# Designing a minibinder for a Campylobacterota DjlA N-terminal domain-containing co-chaperone protein

Target sequence: MLLMKLSSEEKFAFLQLAQYVAKLDGEYGPKEREVIEEYCTEMGIENVEINMELFDLDTLLSIFKSPKSQKIAILALMVLVHIDDKYGIYEHKVMYKIAQIFKLDETKMHLFSMWGKAGSALYEQALVFTER

Starting binder: KKDEDDKAYKRFESLIAKLEKQLKKTKDDEEKREIALAVLDLLDQFALYFLDNDDFDDEMEEFTEDIEDFVTEYRRKN

Here is the predicted structure of the unmutated complex.
Amino acid sequence: MLLMKLSSEEKFAFLQLAQYVAKLDGEYGPKEREVIEEYCTEMGIENVEINMELFDLDTLLSIFKSPKSQKIAILALMVLVHIDDKYGIYEHKVMYKIAQIFKLDETKMHLFSMWGKAGSALYEQALVFTER
Amino acid sequence: KKDEDDKAYKRFESLIAKLEKQLKKTKDDEEKREIALAVLDLLDQFALYFLDNDDFDDEMEEFTEDIEDFVTEYRRKN
Repeated sequence: MLLMKLSSEEKFAFLQLAQYVAKLDGEYGPKEREVIEEYCTEMGIENVEINMELFDLDTLLSIFKSPKSQKIAILALMVLVHIDDKYGIYEHKVMYKIAQIFKLDETKMHLFSMWGKAGSALYEQALVFTER
Repeated sequence: KKDEDDKAYKRFESLIAKLEKQLKKTKDDEEKREIALAVLDLLDQFALYFLDNDDFDDEMEEFTEDIEDFVTEYRRKN
């Protein structure tokens, strides 16, 4: 729903950003992959594995031009980083760095994180019902 | 604008509470999945409301905490 509001260019940029964040601590697990697959379905794009050797965070973030698209990206990333209750110091640092590059109000980041934690919990619960 | 935010929050809160009650009562896994996805959709509508207003109050924060606690409790008991 949120990701459908992104432009076509922003959707592909978000996919790369999501894979970067998911791989940040070297633990790109099956639940994170399933969330990214669902995000690709919502965006209507193919889940193409990014080339991490060509990845440049600053260039990628510059594609998101409006505060609305930047907040959408942060909210969807917050769901991803909370999967399996794994939000820790590495995820915190990268999410706040993204907000700083976007020049967004960092005092809202804890609310965005709480939204993401609730969303990840609901998503994981839906997966449990599907897999049973 | 503040009054509009309060009304919107109460509508979202009421809808989520109804879905949570249905989730607690149902034993059908497919219905449980549909209810969880419906709550996810309402959280997306919350987010869209946020982006439009730049206002985010303690009641909305408390609501997301309540949803998280509810799901965590279900995991622990199941």

All structures here are computed rather than measured, so every effect on binding is a prediction.

## Trial 1

The starting binder is the incumbent, the design to beat. What happens with loop Asp55 to Ser, plus Glu65 to Arg and Glu68 to Lys in helix 3?

Prediction: The variant ranks far lower and has no reliable bound structure. In the incumbent, Asp55 grazes target Lys108, Glu65 rests on target Met114, and Glu68 forms a salt bridge with target Lys117. Removing three negative charges and adding two positive ones near target lysines may cause repulsion.

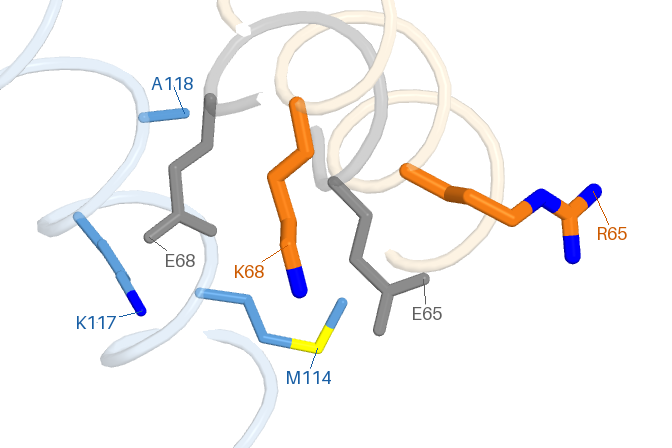
Glu68 to Lys and Glu65 to Arg near target Met114, Lys117 and Ala118, with old side chains gray, new ones orange and target residues blue. Only one of the repeated predictions is pictured each time, with dashes for its possible hydrogen bonds; the text goes by what most predictions agree on, which may be fewer bonds.

## Trial 2

How does the binder fare with Arg33 to Leu in helix 2 and loop Phe56 to Leu?

Prediction: Binding is predicted to be much weaker, with no dependable pose. Arg33 lies against target Phe129 and hydrogen-bonds to target Thr130, while Phe56 covers target Leu111. Leucine offers neither arginine's reach and polar tip nor phenylalanine's broad ring, so either swap could be responsible.

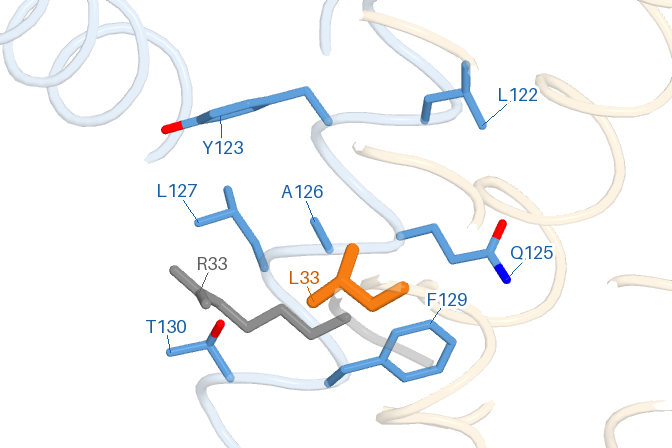
Arg33 to Leu, overlaid on the incumbent's pose, near target Ala126, Phe129 and Thr130.

## Trial 3

What about Leu51 to Phe in helix 2, with Glu65 to Ile and Val71 to Leu in helix 3?

Prediction: Predicted affinity decreases sharply, and the binder's placement becomes uncertain. Leu51 meets target Lys71, Glu65 meets target Met114, and Val71 sits on target Ala121 and Leu122. The bulkier groups at 51 and 71 might crowd these contacts.

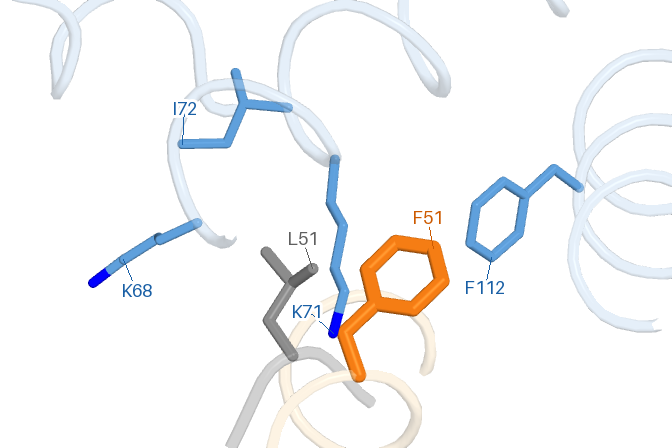
Leu51 to Phe among target Lys68, Lys71, Ile72 and Phe112.

## Trial 4

Early in helix 2, what follows from Asp29 to Phe and Lys32 to Ile?

Prediction: The pair is computed to be strongly unfavorable, leaving no trustworthy complex. Asp29 only brushes target Phe129 and Arg132, while Lys32 leans on that phenylalanine. Lysine's long, flexible chain may suit this edge better than branched isoleucine, though the swaps cannot be separated.

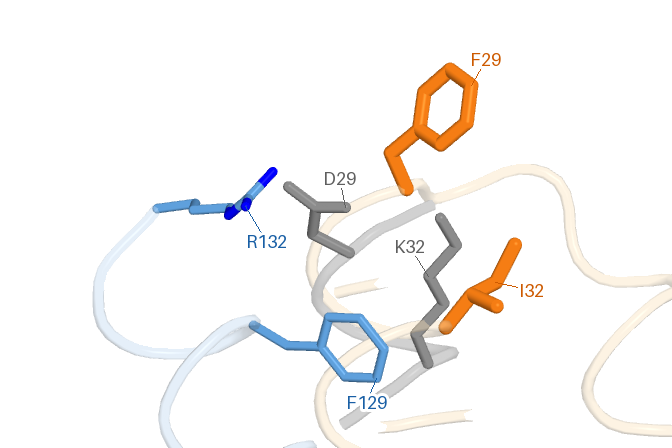
Asp29 to Phe and Lys32 to Ile, overlaid on the incumbent's pose, beside target Phe129 and Arg132.

## Trial 5

What if Arg33 to Leu in helix 2 accompanies Val71 to Met in helix 3?

Prediction: By the model, this variant is far less likely to bind, and its pose is unresolved. It gives up the arginine that reaches target Phe129 and Thr130 and lengthens the side chain facing target Ala121 and Leu122. Both larger replacements for Val71 accompany losses, hinting at limited room.

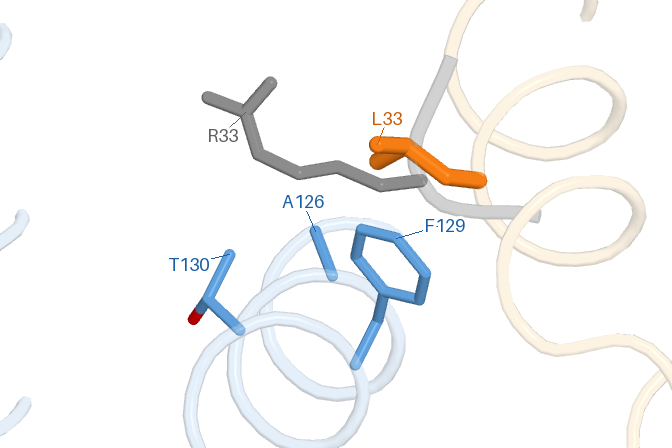
Arg33 to Leu near target Ala126, Phe129 and Thr130.

## Trial 6

In the middle of helix 2, what do Val39 to Ala and Leu40 to Arg do?

Prediction: The variant ranks higher and becomes the incumbent, carrying both swaps forward. Ala39 keeps valine's contact with target Leu122. Arg40, like the leucine, lies against target Leu122 and Tyr123, though it loses Gly119. Elsewhere, binder Asp29 settles onto target Phe129 and binder Phe70 onto target Leu122. Arginine's hydrocarbon stem can stand in for leucine, and the smaller alanine may let neighbors approach.

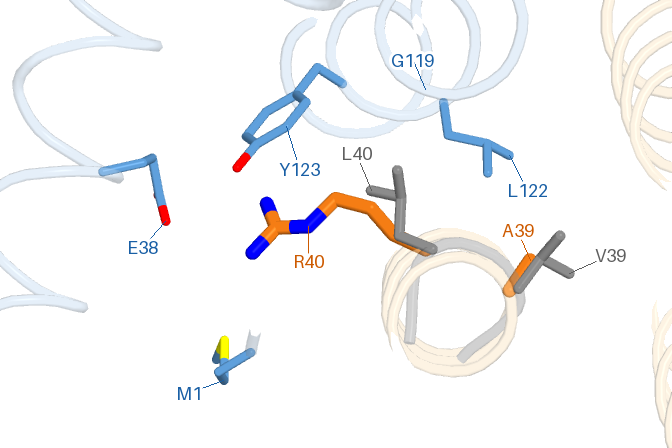
Leu40 to Arg and Val39 to Ala near target Gly119, Leu122 and Tyr123.

## Trial 7

What comes of shortening two helix 3 residues, Glu61 to Asp and Ile67 to Val?

Prediction: The design ranks far below the incumbent, without a credible pose. Glu61 touches target Met114, and Ile67 covers target Ala118 and Leu122. Each swap preserves the chemistry and removes just one carbon, so the contacts hardly explain so large a drop.

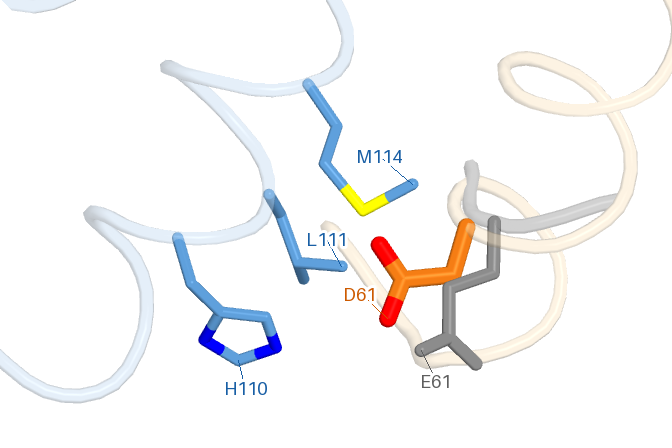
Glu61 to Asp near target His110, Leu111 and Met114.

## Trial 8

How do Asp29 to Gln in helix 2 and Asp57 to Tyr in helix 3 compare with the incumbent?

Prediction: Much weaker binding is expected, and no reliable complex emerges. Asp29 rests on target Phe129, while Asp57 touches target Leu111 and forms a salt bridge with target Lys108. Neutral, bulky tyrosine cannot supply that charge pair, which is one plausible cost.

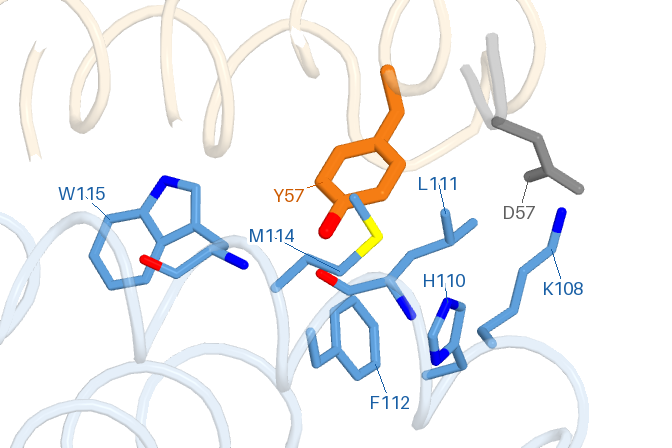
Asp57 to Tyr, overlaid on the incumbent's pose, near target Lys108 and Leu111.

## Trial 9

What is the effect of loop Asp54 to Trp together with Glu61 to Trp in helix 3?

Prediction: These swaps are computed to be highly unfavorable, with the pose left uncertain. In this incumbent, Asp54 skims target Lys108 and Glu61 contacts target Met114. Two large rings may be hard to accommodate, and two negative charges disappear near a lysine-bearing surface.

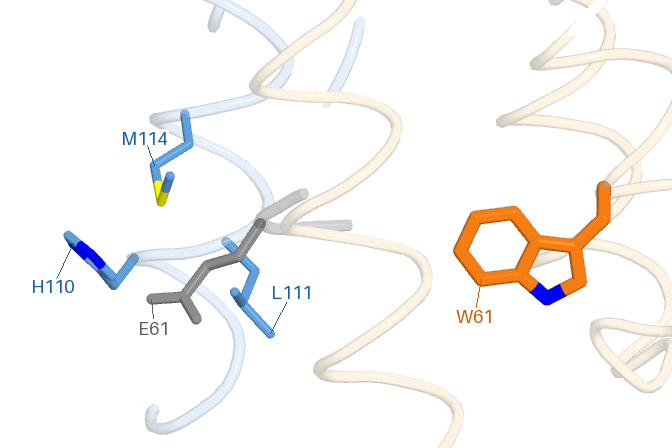
Glu61 to Trp, overlaid on the incumbent's pose, near target His110, Leu111 and Met114.

## Trial 10

Suppose we make Arg33 to Ile in helix 2 and Arg75 to Leu in helix 3. What then?

Prediction: Predicted affinity decreases steeply, and the binder finds no convincing placement. Arg33 lies on target Phe129, and Arg75 just reaches target Gln125. Long side chains with polar tips may suit these edges better than short hydrophobic ones.

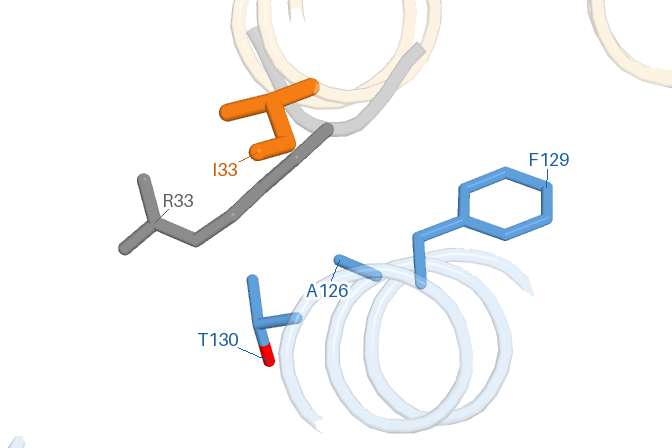
Arg33 to Ile near target Ala126, Phe129 and Thr130.

## Trial 11

Where does Ala36 to Leu in helix 2, with Thr64 to Ser and Ile67 to Val in helix 3, leave the design?

Prediction: It is predicted to bind much more tightly, and all three swaps enter the incumbent. Ala36 scarcely reaches target Leu122, whereas Leu36 contacts target Gln125, Ala126 and Phe129. Ser64 keeps target Met114 but loses Trp115, and Val67 retains target Ala118 and Leu122. Binder Glu68 regains its salt bridge with target Lys117, and binder Arg75 hydrogen-bonds to target Gln125.

Leucine filling unused space is an appealing explanation, though it is not tested alone. Val67 also appears in trial 7, so its fate seems to depend on its companions.

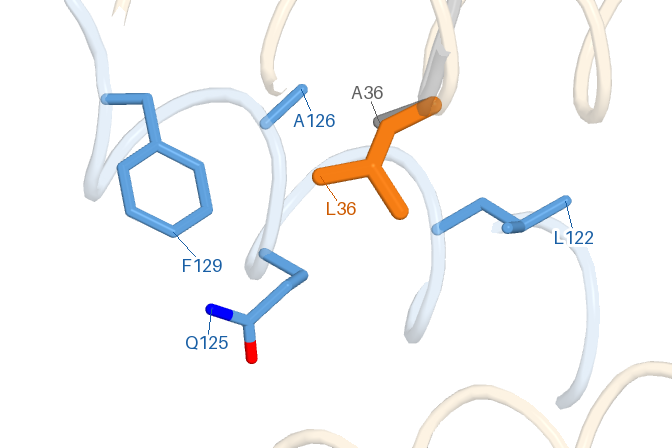
Ala36 to Leu among target Leu122, Gln125, Ala126 and Phe129.

## Trial 12

What results from loop Asp54 to Gly and Glu68 to Ile in helix 3?

Prediction: Predicted affinity increases, and the incumbent takes on both swaps. Gly54, like the aspartate, only grazes target Lys108. Ile68 keeps contact with target Lys117 and Ala118 but gives up the salt bridge, while binder Glu61 slips off target Met114. That bridge is therefore dispensable here. Isoleucine may suit the lysine's hydrocarbon stem without the repulsion suspected in trial 1, or glycine may relax the loop.

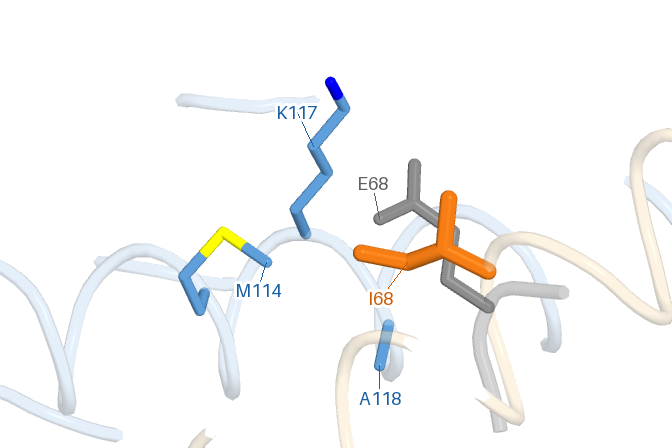
Glu68 to Ile near target Met114, Lys117 and Ala118.

## Trial 13

How does helix 2 respond to Asp29 to Pro and Arg33 to Leu?

Prediction: The variant ranks much lower. Pro29 has only a slight hold on target Phe129, and Leu33 trades that ring for target Ala126 while keeping Thr130. Binder Leu37 leaves target Ala126. Binder Arg40 leaves target Gly119 but gains a salt bridge with target Glu38 and a hydrogen bond to target Tyr123. These polar gains apparently cannot offset the looser packing around the phenylalanine.

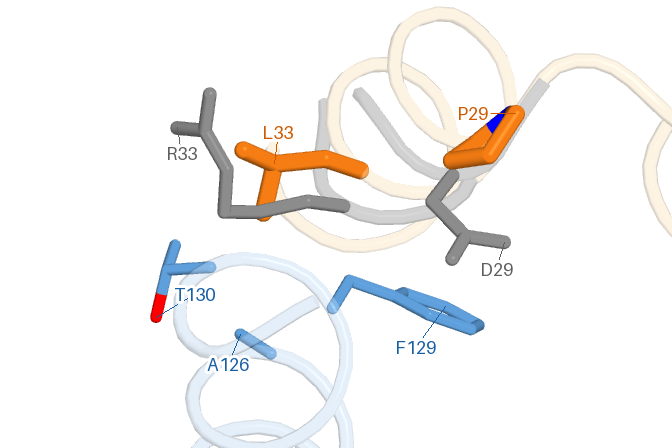
Arg33 to Leu and Asp29 to Pro near target Ala126, Phe129 and Thr130.

## Trial 14

What do Asp41 to Glu and Phe46 to Asn in helix 2, plus Glu61 to Ser in helix 3, bring?

Prediction: The model finds this design less likely to bind. Glu41, like the aspartate, brushes target Met1. Asn46 grazes target Trp115, where Phe46 has no consistent target contact, and position 61 stays marginal beside target Leu111.

Elsewhere, binder Asp44 hydrogen-bonds to the backbone of target Met1, and binder Phe56 gains target Leu75 and a backbone hydrogen bond to target Lys108. However, binder Leu51 loses target Leu75, and binder Asp57 loses both target Leu111 and its salt bridge to target Lys108. Those losses may outweigh the gains.

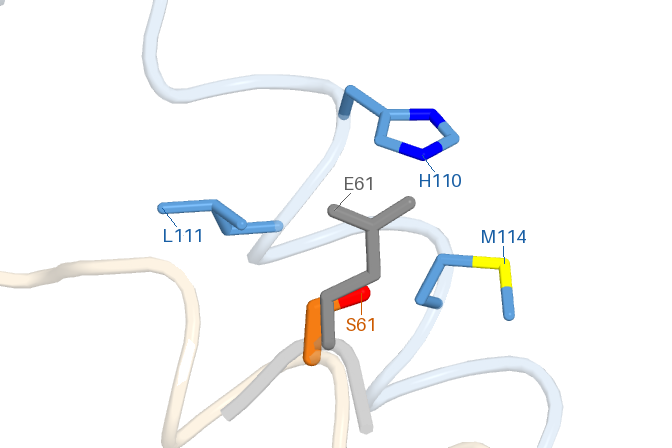
Glu61 to Ser near target His110, Leu111 and Met114.

## Trial 15

What happens with Arg33 to Met in helix 2 and Glu61 to Gln in helix 3?

Prediction: Binding is computed to be weaker. Arg33 sits firmly on target Phe129 and Thr130, whereas Met33 merely skims them and Ala126. Position 61 remains peripheral, although binder Arg75 gains a hydrogen bond to the backbone of target Ala121. Poorer coverage of the phenylalanine may matter, as in trial 13.

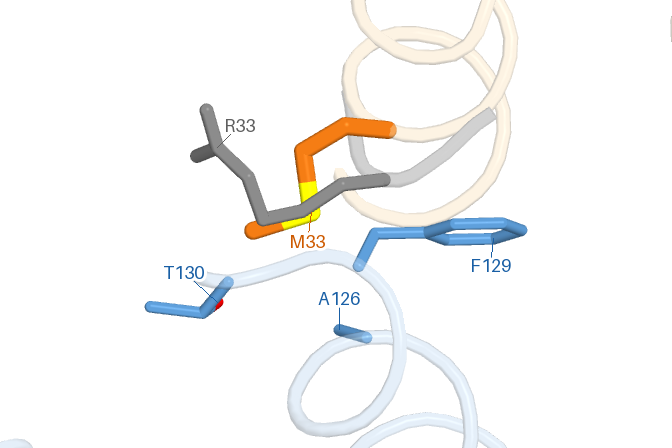
Arg33 to Met near target Ala126, Phe129 and Thr130.

## Trial 16

Along helix 2, what follows from Leu36 to Arg, Arg40 to Leu and Phe50 to Val?

Prediction: The combination ranks far lower and yields no dependable pose. Leu36 contacts target Gln125, Ala126 and Phe129, Arg40 covers target Gly119 and Leu122, and Phe50 meets target Phe112. Placing a charge at 36 and removing the ring at 50 could both disrupt packing, while position 40 reverts to its starting residue.

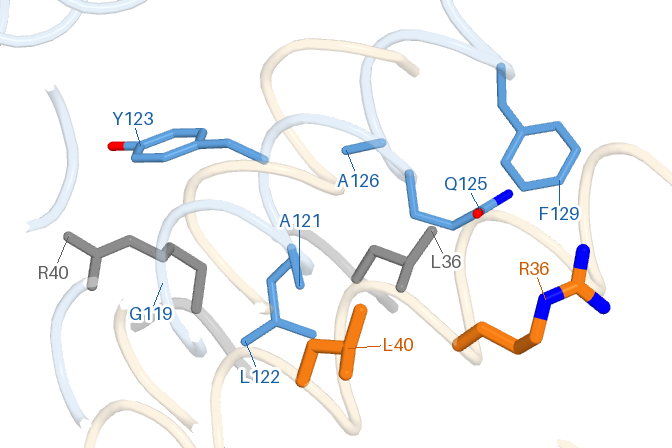
Leu36 to Arg and Arg40 to Leu, overlaid on the incumbent's pose, near target Leu122, Ala126 and Phe129.

## What the target wants

The best design combines the swaps from trials 6, 11 and 12. It ranks far above the start, and its interface is modelled with confidence.

Final binder: KKDEDDKAYKRFESLIAKLEKQLKKTKDDEEKREILLAARDLLDQFALYFLDNGDFDDEMEEFSEDVIDFVTEYRRKN

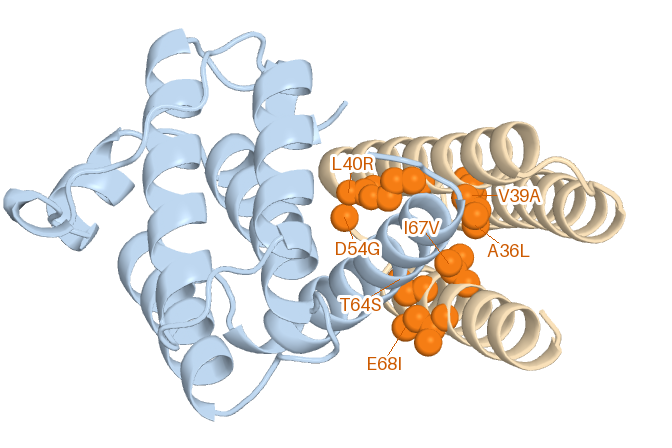
The final complex, with the target pale blue, the binder pale orange and side chains that differ from the start as orange spheres.

The predictions favor hydrophobic coverage of the target helix running from Leu111 to Phe129. Binder Leu36 reaches target Ala126 and Phe129, while compact Ala39, Val67 and Val71 surround target Leu122, joined by the stem of Arg40. Small Ser64 meets target Met114, and nonpolar Ile68 meets target Lys117 and Ala118. Binder Leu43, Ala47 and Met60, never varied, cover target Trp115. Nearby, binder Phe50 supplies a ring against target Phe112, and binder Leu51 contacts target Lys71 and Leu75.

At the edges, the predictions favor long polar side chains: binder Lys32 and Arg33 against target Phe129, and binder Arg75 hydrogen-bonding to target Gln125. Acidic binder Asp52 and Asp57 pair with target Lys68 and Lys108.

The model disfavors designs that replace binder Arg33 with a hydrophobic residue, enlarge Val71, alter Asp29 or Glu61, add large aromatic rings at 54 or 57, or put positive charge near target Lys117. Every swap is tested in company, so these preferences describe combinations more securely than single residues.